# Recognition of a Poales SCP domain-containing protein by a minibinder

The target was an SCP domain-containing protein from Poales, possibly a single domain of it: MHSPSGRPYGENLFGGTGSSWSARDAVKSWVDEKQYYNYGSNSCAEGKECGHYTQVVWRNTKTIGCARNICNNGGIFIICSYNPPGNFIGERPY

The starting minibinder had 82 residues: DIEKIKDILKGFDFKIIDEEEDDDGRGVVIAESKDGDILVVATLYDKNEAGFMVAKDDKIYMIAPIEVKDAKEAFEKLYKKL

A model of the two together, with the target as the first chain:
């Protein structure tokens, strides 16, 4: 997550081998992090990542733009940009 | 409240696969279409305001936070584009 660095957008990244991965697959991967996220404590299970999920549900974010690219090796790379960015340290996503 | 959001999604034949709500009425509902090709993340920001992220194939759609009383119509308009 790059939001605290003053960038104009938040970003969620997804990469996969092969060409069959979709934007739906990316979002599913990101929201699956909810299983590790504790809303009450605003914390993530040790050794896990939750920042993709918290950006997906970030209250202040109003728009999203996504791009899918096929890498030279045939894999895919999906990036979604969130404006305004989320995931400010110490803030709850909602 | 979360039940209104769940009722909207079920009315379009979505299956609720996860949900969470706190004592203040904030929460999240995650749902899939019956064939699994559409994923919905609905976030309830308080009793009266919700937003949606909807993913189908290579397209992702967002309904920015709106009042819950307007959510059914907004979701219906989006659903017709899917």
């Amino acid at each position: 997550m790059h939001s605290p660095s003053g960038r104009p957008y938040g970003e969620n990244l997804f990469g996969g081998t092969g060409s069959s991965w979709s934007a739906r697959d990316a979002v599913k991967s990101w929201v699956d992090e909810k299983q590790y996220y504790n809303y009450g404590s605003n914390s993530c299970a040790e050794g896990k990542e939750c920042g993709h999920y918290t950006q997906v549900v970030w209250r202040n974010t109003k728009t999203i733009g996504c791009a899918r690219n096929i890498c030279n090796n045939g894999g895919i790379f999906i990036i979604c940009s969130y404006n305004p960015p989320g995931n400010f340290i110490g803030e709850r996503p909602y | 409240d979360i039940e209104k959001i769940k009722d909207i999604l079920k009315g379009f034949d979505f299956k609720i696969i996860d949900e969470e709500e706190d004592d203040d009425g904030r929460g999240v509902v995650i749902a899939e279409s019956k064939d699994g090709d559409i994923l919905v993340v609905a976030t309830l920001y308080d009793k009266n305001e919700a937003g949606f992220m909807v993913a189908k194939d290579d397209k992702i759609y967002m309904i920015a936070p709106i009042e819950v009383k307007d959510a059914k119509e907004a979701f219906e308009k989006l659903y017709k584009k899917l």

The binder laid a five-stranded sheet across a hydrophobic patch formed by target Val27, Val31, Val56, Val57 and Ile64. Around the patch stood the target's basic Arg24, Lys34, Arg59, Lys62 and Arg68, and its aromatic Tyr39 and Tyr94. All structures and outcomes described here were computed rather than measured. Each candidate was made from and compared with the current lead, initially the starting design.

## The polar rim

The predicted consequence of D57V/D58F was greatly weakened binding. Binder Asp57 had paired its backbone with target Ala23 and Arg24, while Asp58 hydrogen-bonded to target Ala23 and formed a salt bridge with Arg68. Phenylalanine can supply neither side-chain bond, a plausible cause, but the candidate could not be placed reliably on the target.

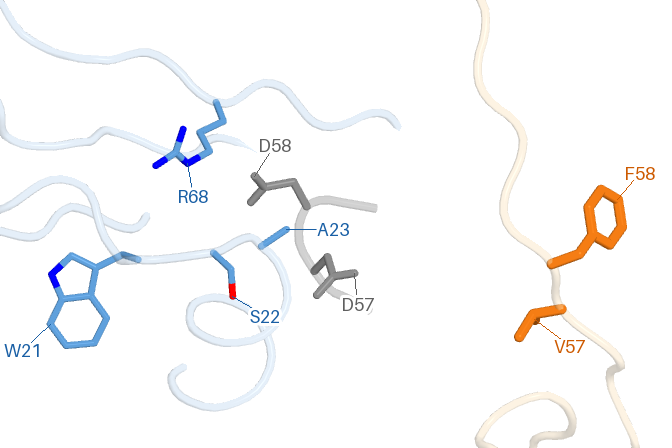
D57V/D58F overlaid on the earlier pose near target Ser22, Ala23 and Arg68, with old side chains gray, new ones orange and target residues blue. Dashes in these pictures mark polar contacts in a single prediction; the description keeps to bonds found in a majority of the models.

The complex with the binder bearing T43V/D57E/M62Q was predicted to be about as tight as the current lead's. Binder Val43 and Glu57 kept their predecessors' contacts. Gln62 hydrogen-bonded to the backbone of target Lys62 and Ile64, perhaps offsetting packing lost there and at binder Met53.

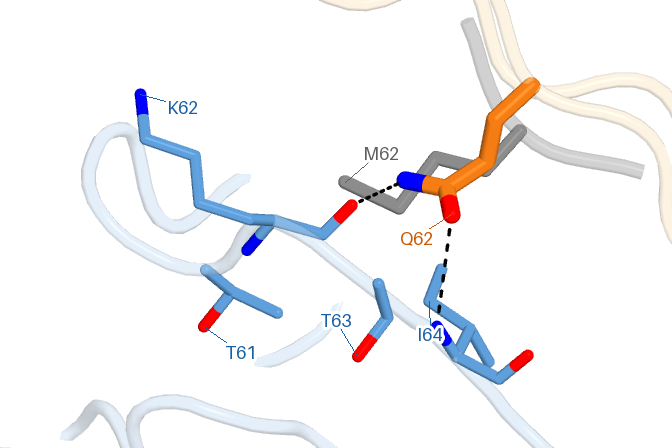
M62Q beside target Thr61, Lys62, Thr63 and Ile64.

When the binder carried P65E/E76K, its predicted affinity rose, and this candidate became the current lead. Binder Pro65 had merely rested against target Arg59; Glu65 added salt bridges to it and to target Lys62, although binder Glu49 lost its own bridge. Lys76, on a binder helix, made no lasting contact, so charge pairing at position 65 seemed the likelier cause.

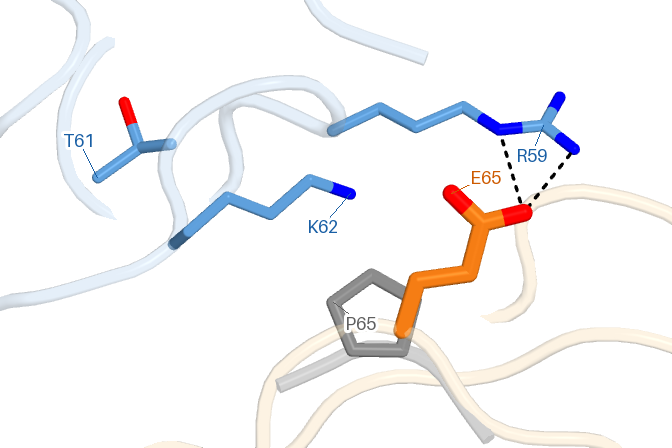
P65E beside target Arg59, Thr61 and Lys62.

## The central strands and their flanks

With L39W/Y45S/E65D, computed binding came out far weaker than for the current lead. Binder Trp39 reached target Val31 but gave up leucine's contacts with Arg24 and Val27. Serine removed the ring that had lain against target Arg59 and Tyr94, and the shorter Asp65 bridged only to target Lys62. Any of these losses could have mattered.

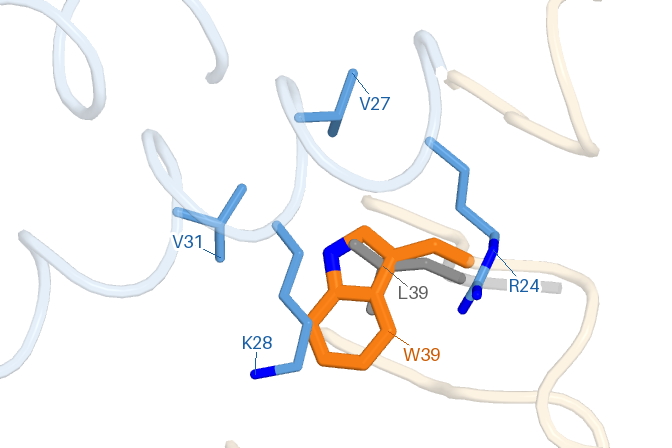
L39W among target Arg24, Val27, Lys28 and Val31.

D37W/T43Y in the binder was expected to lower affinity sharply. Position 37 only grazed target Arg24 before and after. Binder Thr43 had fitted against target Val57 and Tyr94, whereas Tyr43 kept only Val57. Packing also lapsed elsewhere, suggesting that the added bulk unsettled the sheet.

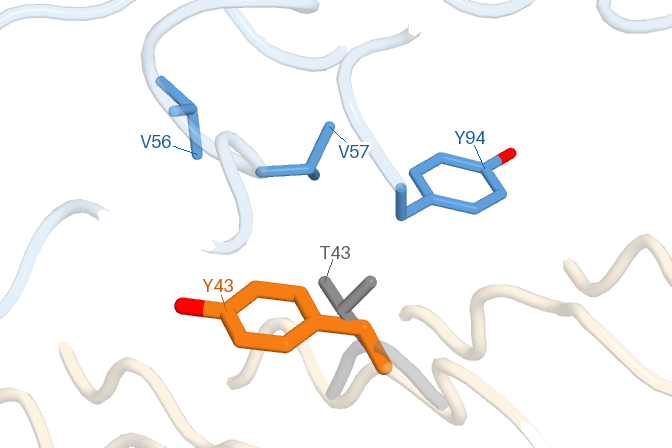
T43Y near target Val56, Val57 and Tyr94.

Given V41I/A64P, modelled binding improved, and both changes were carried forward. Binder Ile41, one carbon larger than valine, kept target Val56 and also reached Val31. Pro64 touched target Lys62 as alanine had, and may have stiffened its loop. Their contributions could not be separated.

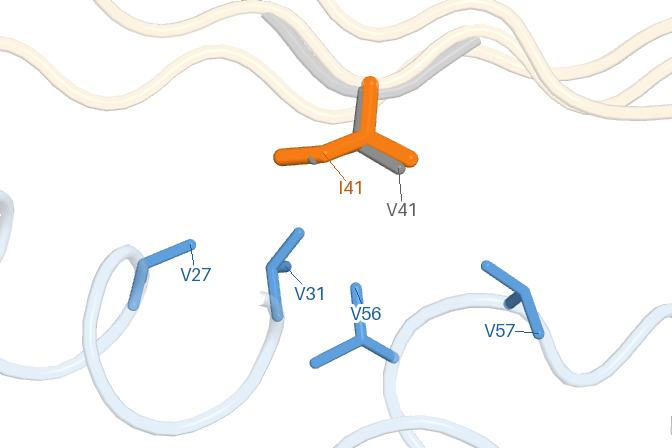
V41I facing target Val27, Val31, Val56 and Val57.

The computed consequence of V28I/K59F/E65W was much weaker binding. Binder Ile28 gained target Lys34 and Val57, but neighboring Thr43 lost its hold on that valine, and Phe59 stayed peripheral. Trp65 forfeited glutamate's salt bridges, and binder Asp46 lost its bridge to target Arg59. Crowding and lost charge pairing may both have contributed.

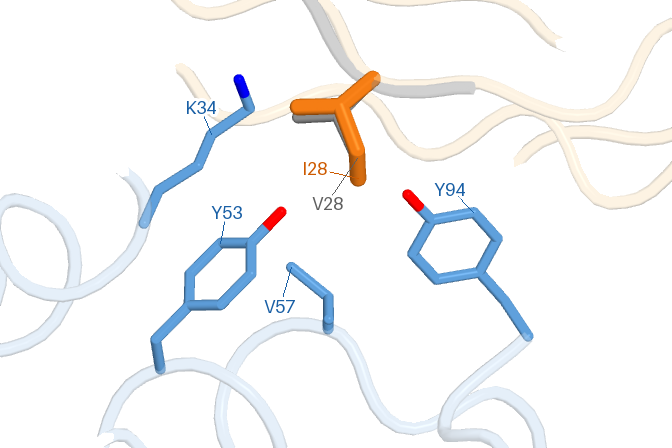
V28I among target Lys34, Tyr53, Val57 and Tyr94.

The complex bearing R26I/Y45F/D46F was predicted to be far looser than the current lead's. Binder Ile26 kept target Tyr94 and added Tyr39, while Phe45 preserved tyrosine's packing. Phe46 replaced a salt bridge to target Arg59 with a hydrophobic ring that found no partner. These contacts alone did not explain so large a decline.

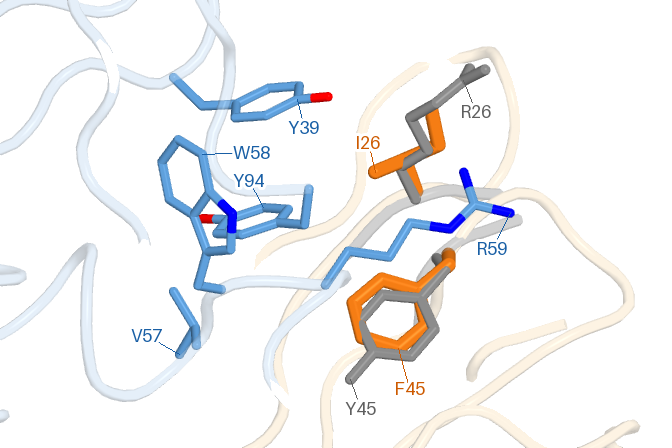
Y45F and R26I near target Tyr39, Arg59 and Tyr94.

When the binder carried L39S/M53I/K59E, its predicted affinity held steady. Ser39 gave up packing against target Val27 and Lys28, Ile53 drew back from target Val56 and Ile64, and Glu59 made no lasting contact. A hydrogen bond from Ser39 to target Arg24 and a salt bridge from binder Glu32 to target Lys28 may have compensated.

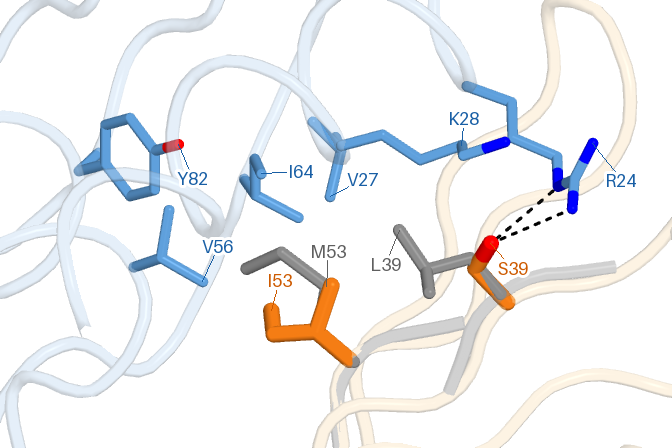
L39S and M53I near target Arg24, Val27, Lys28, Val56 and Ile64.

## The turn at target Ala23 and the adjoining strands

With G27L/I38M/D57T, modelled binding came out weaker than for the current lead. Binder Leu27 and Met38 offered the target almost nothing. Thr57 kept the backbone bond to target Ala23, but the bond to Arg24 passed to binder Lys56, and binder Asp58 lost its own hydrogen bond. This suggested a shifted turn.

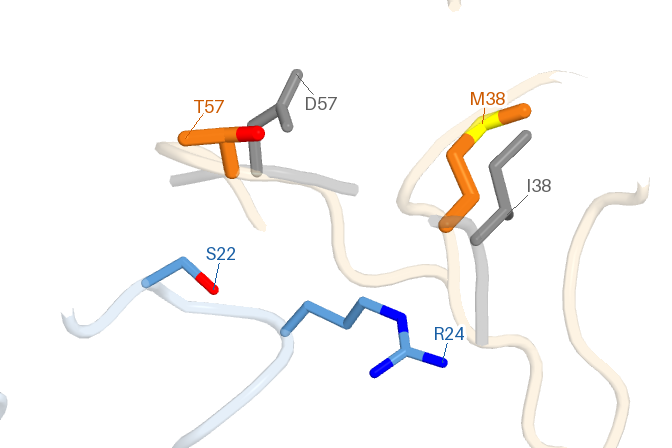
D57T and I38M near target Ser22 and Arg24.

G27N/D58E/M62L in the binder was expected to reduce affinity. Glu58 retained aspartate's hydrogen bond and salt bridge, though not its packing against target Arg68. Branched Leu62 missed target Ile64, which methionine had reached. Asn27 found no partner, and replacing glycine may have disturbed the binder's own fold.

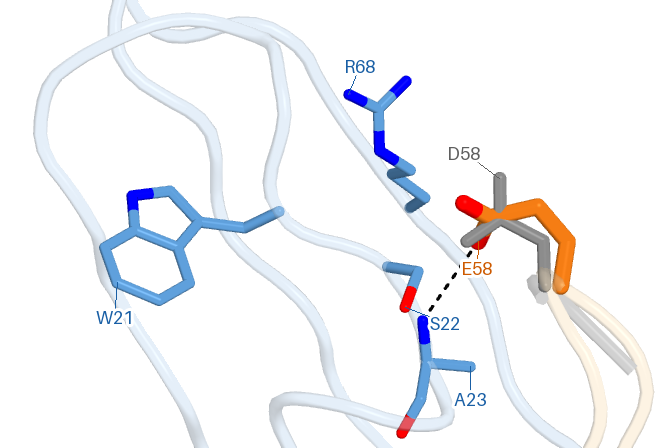
D58E beside target Trp21, Ser22, Ala23 and Arg68.

Given L44P/Y45F/A55F, predicted binding was diminished. Binder Phe55 added target Ile64 to alanine's contacts, but along the third strand positions 41, 43 and 45 all lost packing. Proline lacks the amide hydrogen used in strand pairing, so Pro44 may have distorted the sheet; the bulk of Phe55 could also have lifted it.

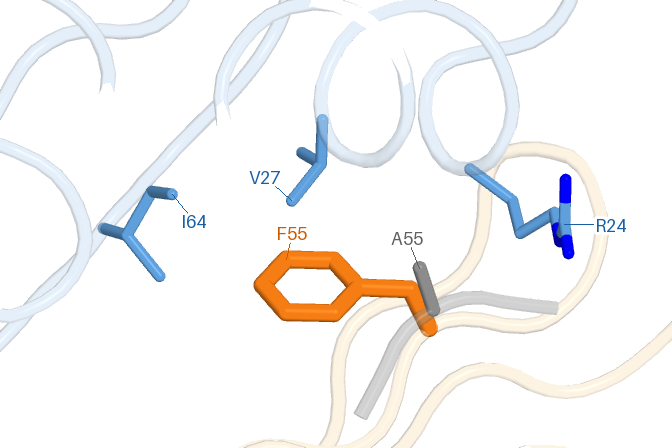
A55F against target Arg24, Val27 and Ile64.

The modelled consequence of V28F/M62N was a large loss of binding. Binder Phe28 left target Tyr94 for Lys34. Asn62 hydrogen-bonded to the backbone of target Lys62, but of methionine's packing from Thr61 to Ile64 it kept only the last. The ring may have been too large and the amide too short.

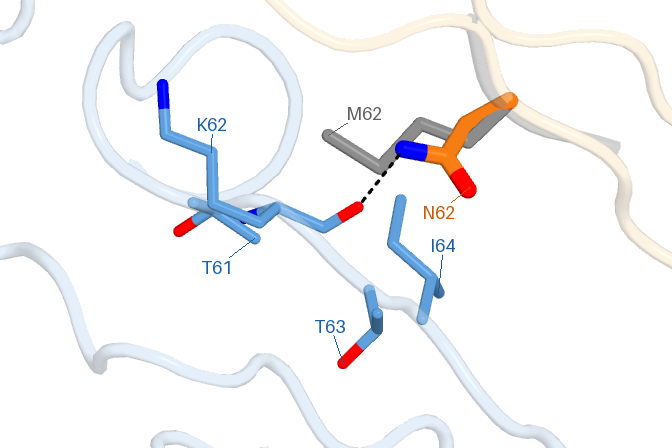
M62N alongside target Thr61, Lys62, Thr63 and Ile64.

The complex bearing G27L/D58L was computed to be looser than the current lead's. Binder Leu58 still touched target Arg68 but could neither pair with its charge nor hydrogen-bond to target Ala23. Binder Asp57 also lost a backbone bond. A poorly anchored turn was a plausible cause, although Leu27, again without target contact, could have shared the blame.

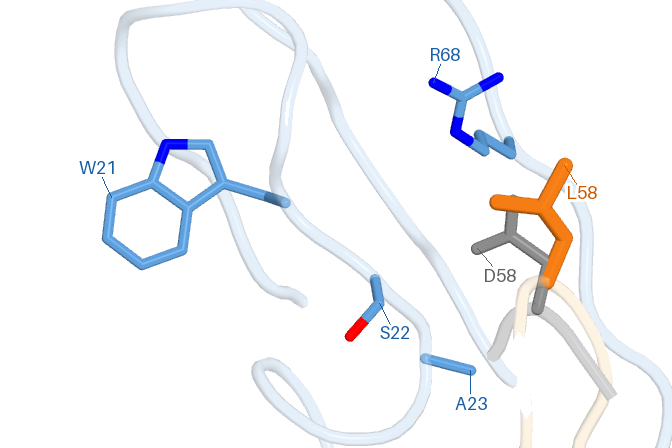
D58L beside target Ser22, Ala23 and Arg68.

## From target Arg59 across the hydrophobic patch

When the binder carried D22N/Y45F/E65A, its expected affinity stayed about level. Ala65 surrendered both salt bridges, while Asn22 hydrogen-bonded to target Tyr94, and Phe45 kept its packing and gained a backbone bond to target Arg59. The bridges from position 65 thus appeared replaceable.

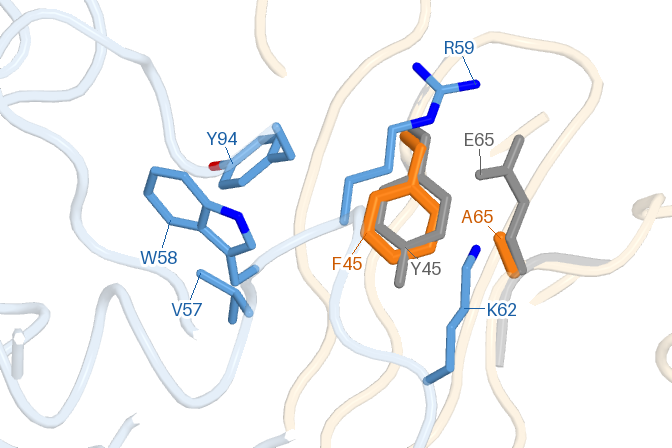
Y45F and E65A near target Arg59, Lys62 and Tyr94.

With T43L/D57Y/P64A, predicted binding came out far weaker than for the current lead. All three positions kept their contacts, and Tyr57 added target Ser22. However, binder Val28 and Tyr45 both lost target Tyr94, and binder Ala55 lost target Val27. The larger Leu43 may have displaced its neighbors, and removing proline may have relaxed the loop.

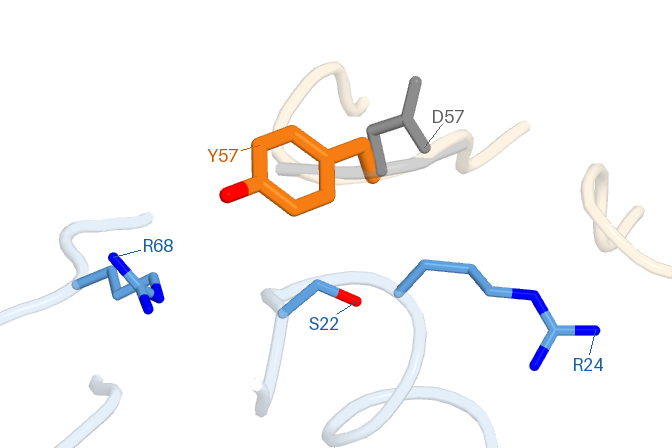
D57Y near target Ser22, Arg24 and Arg68.

E32L/Y45F/D57E in the binder was expected to leave affinity essentially intact. Leu32 gave up a salt bridge to target Arg24, while Glu57 maintained the backbone pairing. Phe45 again lay against target Arg59 and Tyr94 and bonded to the former through its backbone, suggesting that tyrosine's hydroxyl was dispensable.

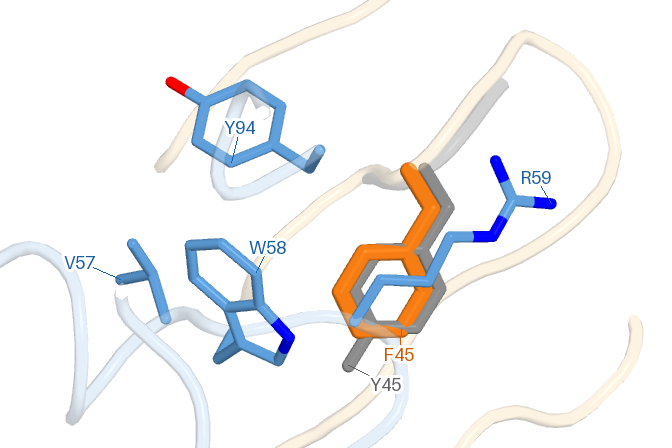
Y45F among target Val57, Trp58, Arg59 and Tyr94.

Given G27A/I41M/E65D, computed binding was greatly diminished. Binder Met41 extended to target Tyr53 and Val57, but binder Thr43 and Ile60 lost target Val57 and Val27, respectively, so its reach may have come at their expense. Asp65 bridged only to target Arg59, and Ala27 made no lasting contact.

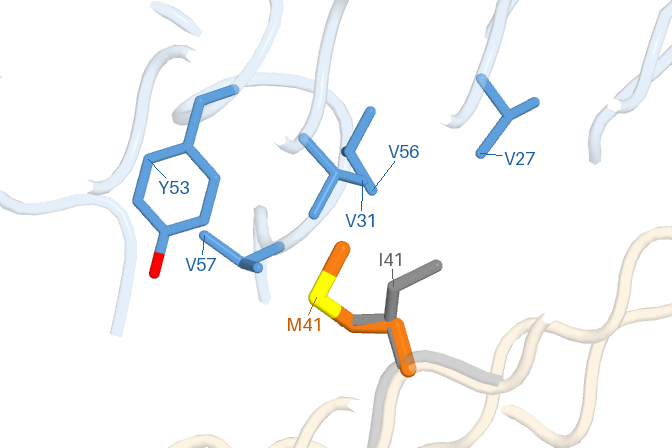
I41M among target Val31, Tyr53, Val56 and Val57.

The predicted consequence of D46S/D57K/I60V was strengthened binding, and this candidate became the current lead. Binder Ser46 lost the salt bridge to target Arg59, and Lys57 kept the backbone bonds despite its reversed charge. The smaller Val60 retained target Ile64 and Cys66 but released Ala23 and Val27. The contacts did not account for the gain.

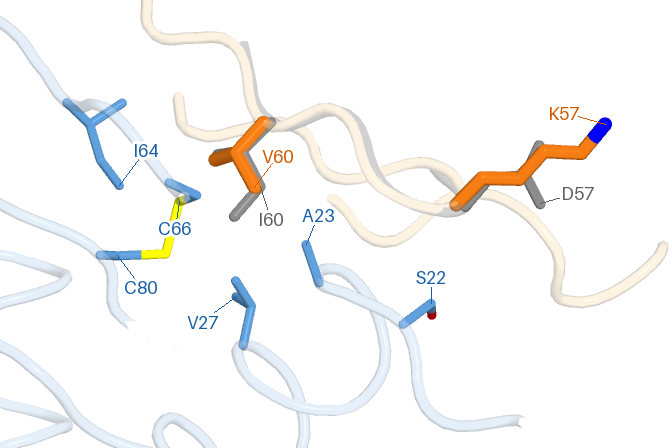
I60V and D57K near target Ala23, Val27, Ile64 and Cys66.

## The whole interface

The best design combined P65E/E76K, V41I/A64P and D46S/D57K/I60V. Its interface was modelled with confidence, and it was predicted to bind far better than the starting design.

Its sequence was: DIEKIKDILKGFDFKIIDEEEDDDGRGVVIAESKDGDILVIATLYSKNEAGFMVAKKDKVYMIPEIEVKDAKEAFKKLYKKL

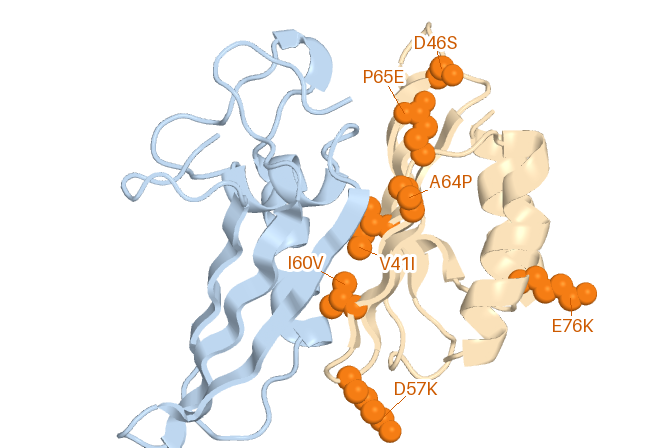
The final complex, with the target pale blue, the binder pale orange and side chains that differ from the start as orange spheres.

Because changes always came in groups, preferences at single positions remain inferences. Over the target's hydrophobic patch and Tyr94, the predictions favored modest side chains: binder Val28, Ile41, Ala55, Val60, and threonine or valine at 43. They also favored an aromatic ring at binder position 45, against target Arg59 and Tyr94, and a long methionine or glutamine at 62, along the target strand.

At the rim, the predictions favored binder Asp58, which engaged both target Ala23 and Arg68; every candidate replacing it fared worse. Binder position 57 worked through its backbone and accepted either charge. Glutamate at 65 suited target Arg59, with alanine tolerated, while binder Asp18 and Glu20 paired with target Lys34.

The changes to avoid, seen only in candidates with poorer predicted binding, were added bulk at binder positions 28, 39, 43 and 55, methionine at 41, proline at 44, uncharged residues at 57, leucine or asparagine at 62, aspartate or tryptophan at 65, and any replacement of Gly27. Overall, the predictions favored side chains that fitted the patch without displacing their neighbors.